Side chain changes in a nanobody against the Holliday junction nuclease RuvC

The target was the Holliday junction nuclease RuvC from unclassified Caudoviricetes.

Target sequence: MNDECFRIVGIDPGSHCFGISVIDYDFEKKKFILRHAETFHANRVLTETSMELVLGDRGARHSKCREFLIERLNYFAPQLVSCESAYMKLKFVSAFQSLVEGIVMAREAVWAYKNTLPLFLIDPPTAKKAVGAPGRGGDKESVRKAIKLLIKEKKLLVDDDVVIDDLDEHSIDSIAIGFWLCLKWQLELQGII

Starting nanobody, numbered sequentially along the chain: QVQLVESGGGLVRPGGSLRLSCAASGSDFSFLAMGWYRQAPGKQRELVARILLGGFILYADSVKGRFTISRDNAKNAVYLQMNSLKPEDTAVYYCNALDLQGSDENYWGQGTQVTVSS

All structures and binding outcomes here are computed predictions, with no experimental measurements behind them.

The first mutant, S30G/L53F/L58K, had lower predicted affinity than the starting design, which remained the baseline. Originally, the binder's Ser30 in CDR1 touched target Pro118, while in CDR2 Leu53 lay against target Leu80 and Phe120, and Leu58 against target Leu189. The mutant could not be placed reliably, and no single change could be blamed.

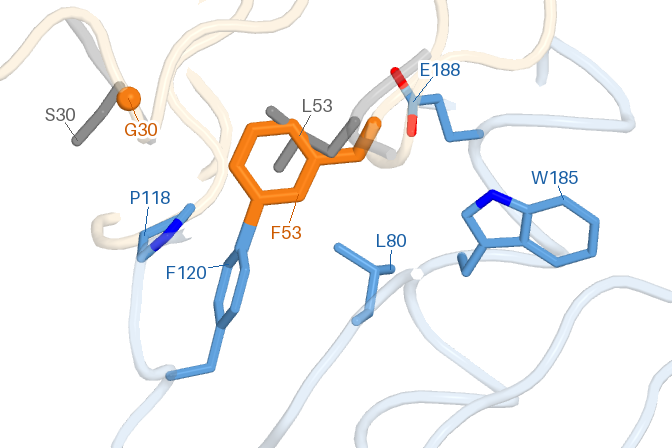
L53F and S30G near target Leu80, Pro118 and Phe120, with old side chains in gray, new ones in orange and target residues in blue. Dashes in these pictures mark polar contacts in a single prediction; the text follows the consensus of the predictions, so the two can differ.

Swapped into the baseline, F31Y/L53I/D104M greatly boosted predicted binding. The binder's Tyr31 kept the phenylalanine's packing against target Pro118, Leu119 and Phe120, and added hydrogen bonds to target Arg107 and the Leu119 backbone. Binder Ile53 still covered target Leu80 and Phe120, and its backbone now bonded to target Trp185 as well as Glu188. In CDR3, Met104 replaced a salt bridge to target Lys184 with packing against that residue. Binder Ala33 and Gln101 lost their contacts, but the gains apparently outweighed this. All three changes went into the new baseline, though this comparison could not divide the credit.

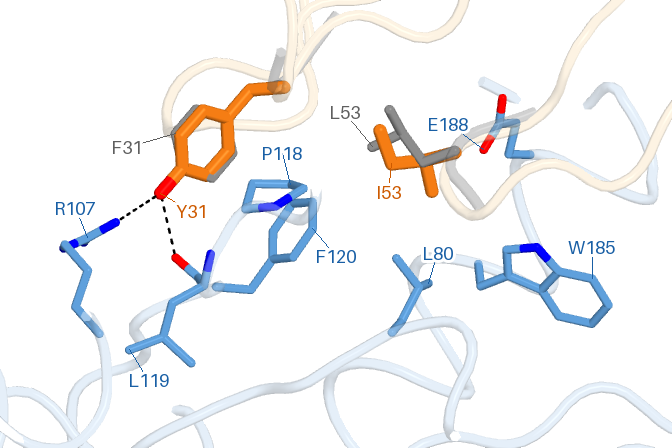
L53I and F31Y with target Leu80, Arg107, Leu119, Phe120 and Trp185.

L52F/I53V/L100Y was predicted to be detrimental relative to that baseline and was dropped. The binder's Phe52 touched target Trp185, Glu188 and Leu189, as leucine had. Binder Val53 kept its packing but lost the backbone hydrogen bonds, while Tyr100 in CDR3 reached more of the target and hydrogen bonded to its Glu188. The lost backbone bonds may have mattered, but the changes were not separated here.

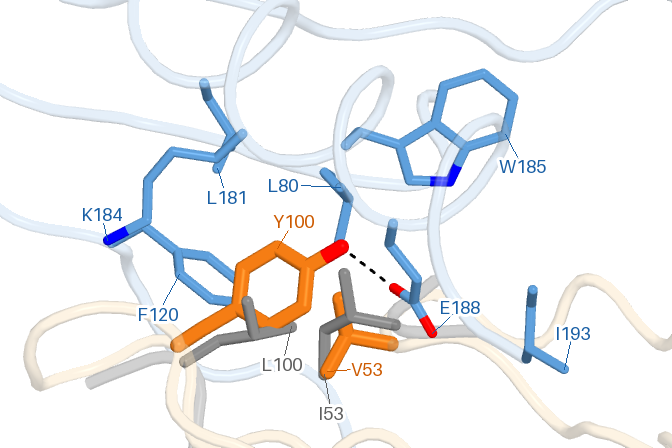
L100Y and I53V with target Leu80, Phe120, Leu181, Trp185 and Glu188.

Mutant I51A showed lower computed affinity than the baseline. This CDR2 position only grazed target Glu188 with either side chain, yet binder Arg50 lost its salt bridge to that glutamate and binder Leu98 lost its packing there. Ile51 probably helped indirectly, by holding other binder residues in position.

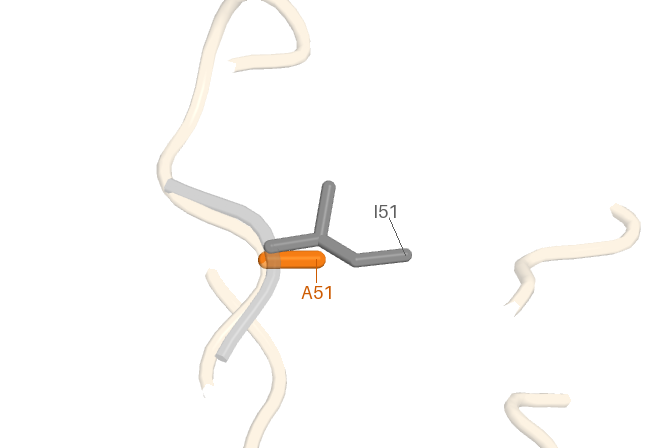
I51A in the binder, with no target residue close enough to draw.

Introducing Y31L severely impaired predicted binding. The leucine still touched target Pro118 and Phe120, but gave up the packing on target Leu119 and both of the tyrosine's hydrogen bonds. In CDR3, Gln101 gained contacts while Leu100 came off target Phe120. Hydrophobicity alone seemed a poor substitute for a ring with a polar tip.

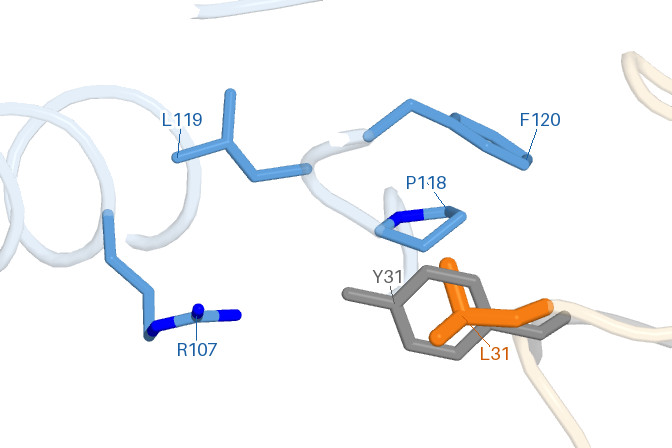
Y31L with target Arg107, Pro118, Leu119 and Phe120.

Y31Q/R50A/I53D was expected to be highly detrimental compared with the baseline, and no dependable binding arrangement emerged. The changes removed the binder's Tyr31 ring, deleted the arginine that paired with target Glu188, and put a negative charge where isoleucine had met target Leu80 and Phe120. Any of these could have been costly.

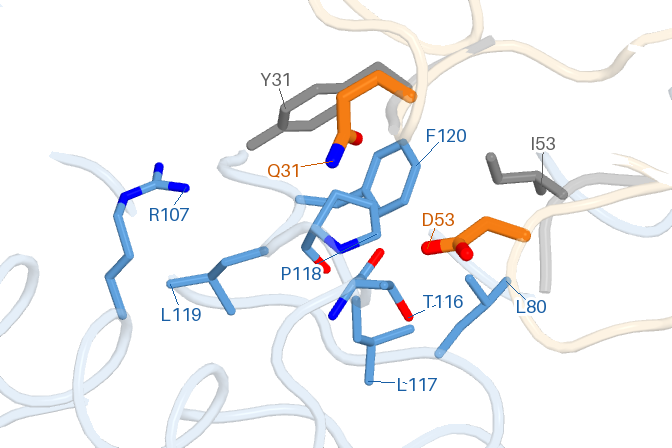
I53D and Y31Q laid onto the baseline's pose, near target Leu80, Arg107, Pro118 and Phe120.

For M104W, predicted affinity was far lower than the baseline's. The binder's methionine had rested against target Lys184, whereas the tryptophan mutant had no trustworthy placement. A flexible, unbranched chain can settle along a lysine's carbon stem, and the rigid indole may have been too bulky for that space.

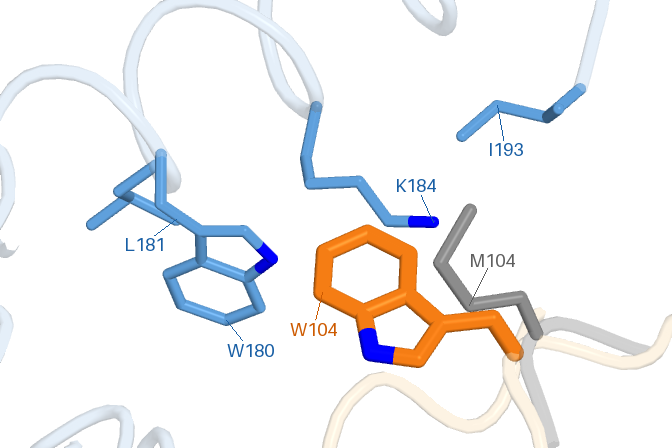
M104W with target Trp180, Leu181, Lys184 and Ile193.

Made in the baseline, the reversion Y31F weakened modelled binding. Phenylalanine preserved the packing on target Pro118, Leu119 and Phe120 and lost only the hydrogen bonds to target Arg107 and the Leu119 backbone. This isolated the hydroxyl as useful. Since leucine had cost more, the aromatic ring probably contributed too.

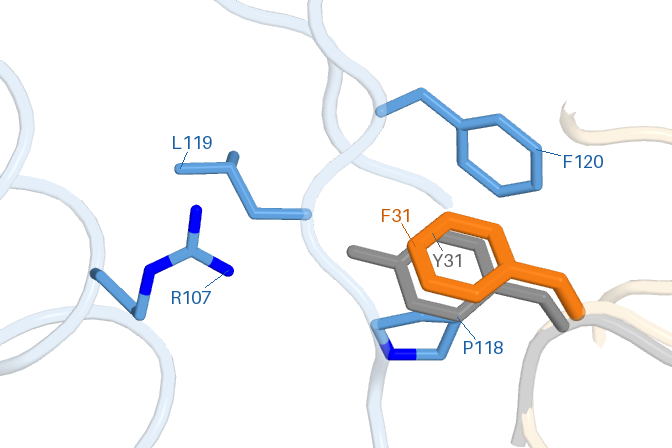
Y31F with target Arg107, Pro118, Leu119 and Phe120.

I53F was predicted to do substantial harm relative to the baseline. The binder's isoleucine had fitted against target Leu80 and Phe120 while its backbone bonded to target Trp185 and Glu188. With phenylalanine the complex could not be modelled with confidence. The ring was suitably nonpolar, so its size or shape was the likelier problem.

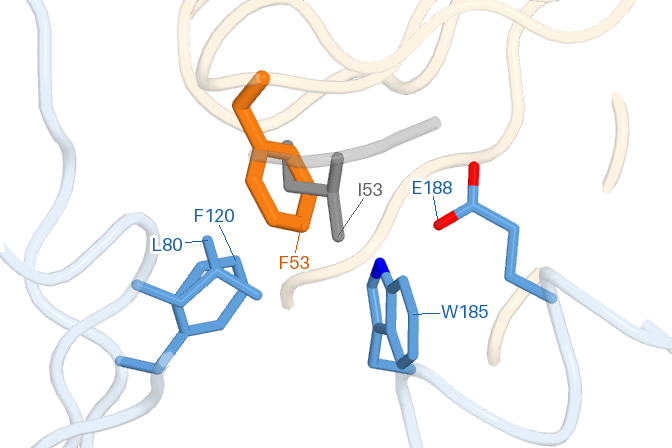
I53F laid onto the baseline's pose, with target Leu80, Phe120, Trp185 and Glu188.

Mutant L58F fell far below the baseline in computed affinity. The binder's Leu58 had touched target Leu189, but phenylalanine met target Ile192 instead, as did binder Leu47. Meanwhile, binder Arg50 lost its salt bridge, and binder Leu52 and Ile53 lost their hold on target Trp185. The larger ring appeared to gain its new contact by unseating much of CDR2.

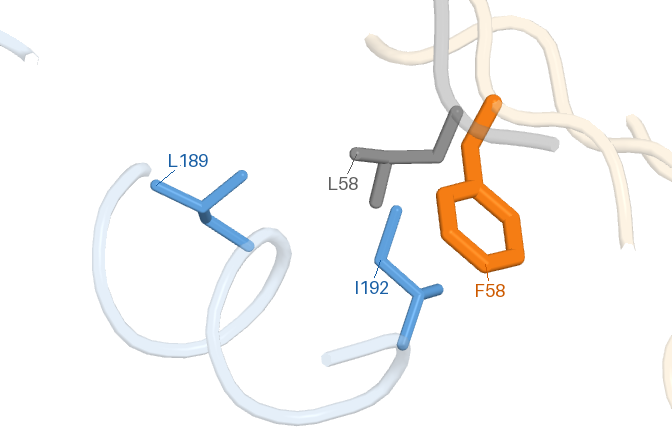
L58F with target Leu189 and Ile192.

Placing L52D in the baseline sharply reduced predicted binding and left the binder's position uncertain. Its Leu52 had packed against target Trp185, Glu188 and Leu189. Aspartate would offer less nonpolar surface and bring a negative charge close to that glutamate, a plausible double penalty.

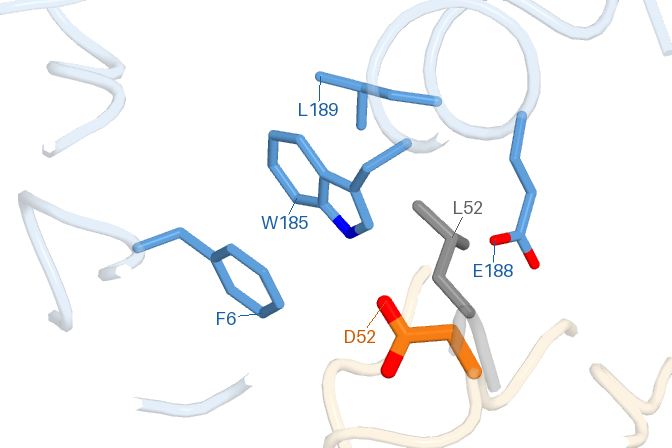
L52D laid onto the baseline's pose, with target Phe6, Trp185, Glu188 and Leu189.

L100Y on its own was predicted to be beneficial and became the new baseline. The binder's leucine had packed on target Phe120 and Lys184, with a backbone hydrogen bond to the latter. Tyrosine kept target Phe120 and exchanged the lysine contacts for packing on target Leu181 and Glu188, plus a hydrogen bond to the glutamate. Binder Arg50 also gained packing on that glutamate, and binder Phe56 on target Trp185. A longer, polar-tipped ring seemed to suit this mixed surface. The earlier loss with L52F/I53V/L100Y therefore probably arose from its CDR2 changes or from the combination.

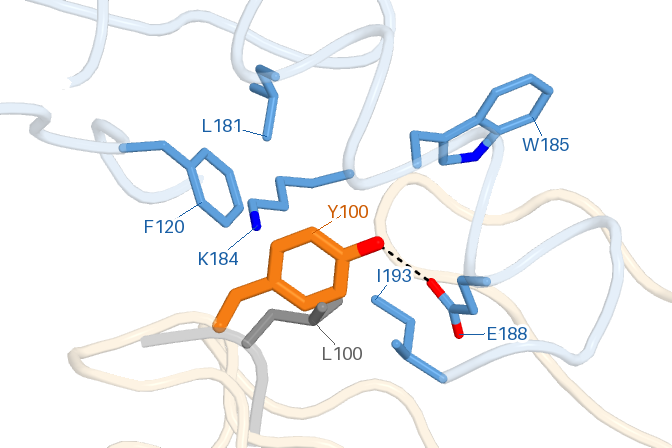
L100Y with target Phe120, Leu181, Lys184, Trp185 and Glu188.

Mutant I53H had much lower predicted affinity than the updated baseline, and its contacts could not be assigned reliably. Histidine put a polar ring where isoleucine had faced target Leu80 and Phe120. Together with I53F, this suggested that the spot preferred a compact aliphatic group.

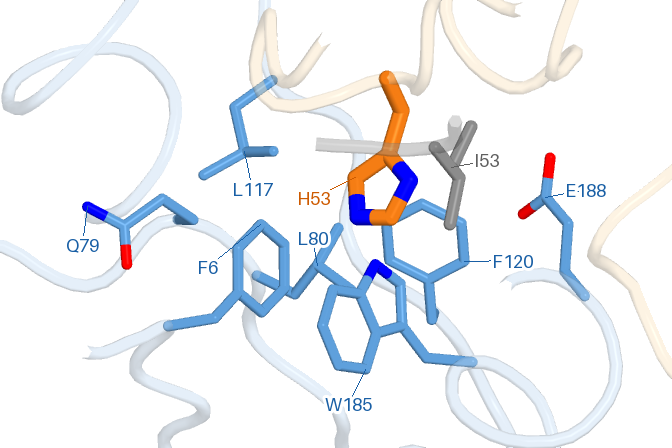
I53H laid onto the baseline's pose, with target Leu80, Phe120, Trp185 and Glu188.

Swapping in L98Q strongly impaired modelled binding. Leu98 in CDR3 had lain against target Glu188 and Ile193, and the glutamine mutant yielded no convincing complex. The two side chains are broadly similar in size, so the loss of nonpolar character was a reasonable explanation.

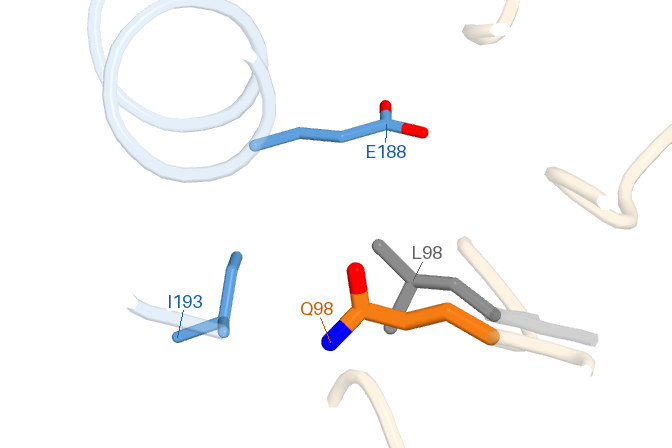
L98Q with target Glu188 and Ile193.

L52M was expected to be roughly neutral, and the baseline kept its leucine. Methionine made the same contacts with target Trp185, Glu188 and Leu189. Binder Tyr100 gained a hydrogen bond to the backbone of target Lys184, while binder Phe56 and Leu58 lost some packing. Unlike aspartate, another hydrophobic chain of similar size apparently served.

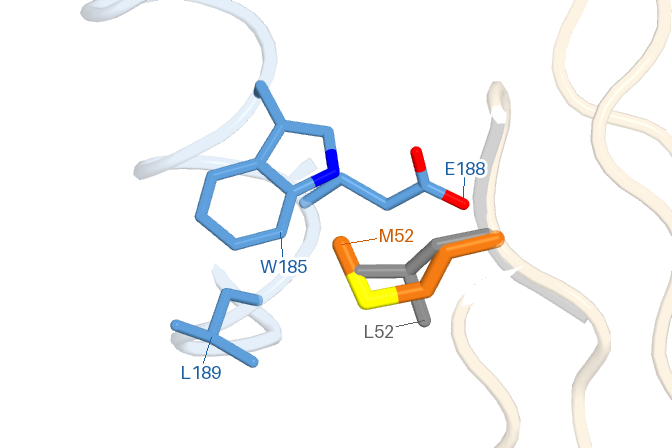
L52M with target Trp185, Glu188 and Leu189.

The reversion I53L gave lower computed affinity than the baseline. Leucine kept the backbone hydrogen bonds and the contact with target Leu80, but no longer reached target Phe120, and binder Tyr31 lost its bond to target Arg107. Because leucine and isoleucine are isomers, the position of the branch probably decided the fit.

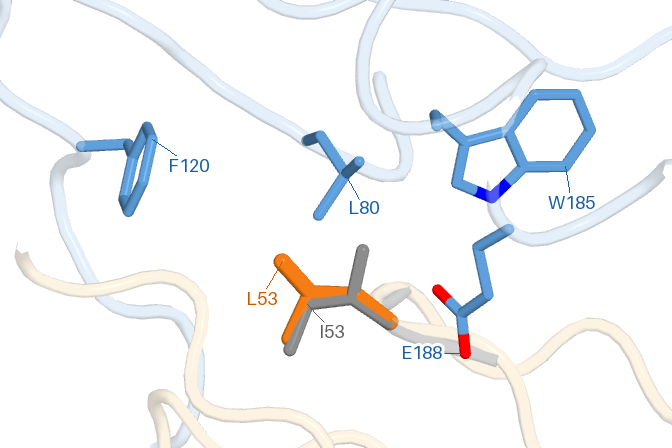
I53L with target Leu80, Phe120, Trp185 and Glu188.

Introduced into the baseline, F56V left predicted binding about the same and was not kept. Phe56 in CDR2 had touched target Phe6, Phe27, Trp185 and Leu189, whereas valine reached only target Phe6. The contacts did not explain why so much packing could go at so little cost.

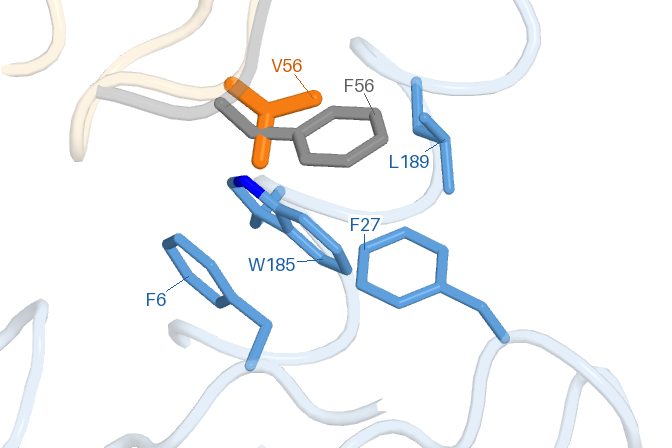
F56V with target Phe6, Phe27, Trp185 and Leu189.

L98G was predicted to be very damaging relative to the baseline. The binder's packing from this position against target Glu188 and Ile193 disappeared, and glycine made no lasting contact in its place. It may also have loosened CDR3. As with L98Q, the result pointed to a need for nonpolar bulk here.

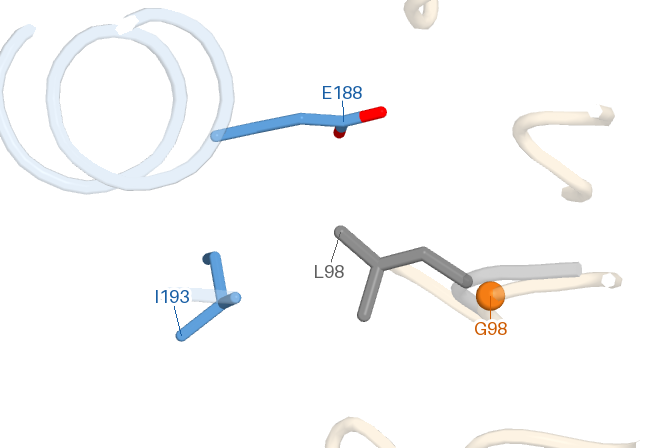
L98G with target Glu188 and Ile193.

The best design overall was F31Y/L53I/L100Y/D104M, with far better predicted binding than the start and a confidently modelled interface.

Its sequence: QVQLVESGGGLVRPGGSLRLSCAASGSDFSYLAMGWYRQAPGKQRELVARILIGGFILYADSVKGRFTISRDNAKNAVYLQMNSLKPEDTAVYYCNALDYQGSMENYWGQGTQVTVSS

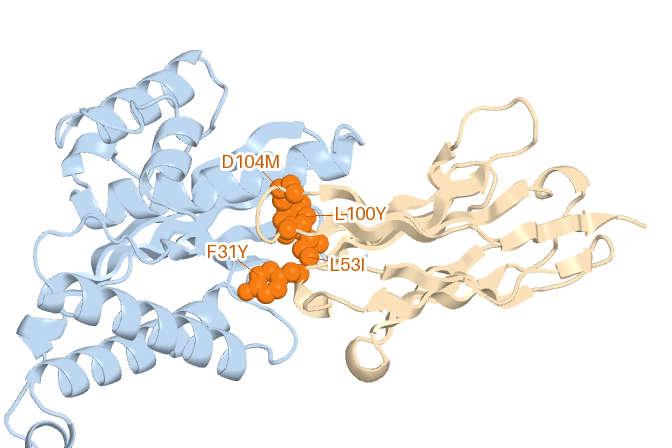
The whole final complex, with the target in pale blue, the binder in pale orange and side chains that differ from the start as orange spheres.

For this target, the predictions favored closely fitted hydrophobic packing around its Phe120 and the helical stretch from Leu181 to Leu189, along with polar partners for its Arg107 and Glu188. On the binder, that meant tyrosines at 31 and 100 to combine packing with hydrogen bonds, isoleucine at 53, leucine or methionine at 52, and leucines at 58 and 98. Ile51 seemed to support the interface from behind. The favored design also had Arg50 paired with target Glu188 and Met104 against target Lys184, although Arg50 was never changed alone and methionine's advantage over aspartate was never isolated. Binder position 56 tolerated the smaller valine. The predictions disfavored rings at binder positions 53, 58 and 104, a negative charge at 52, glutamine or glycine at 98, and losing the hydroxyl at 31.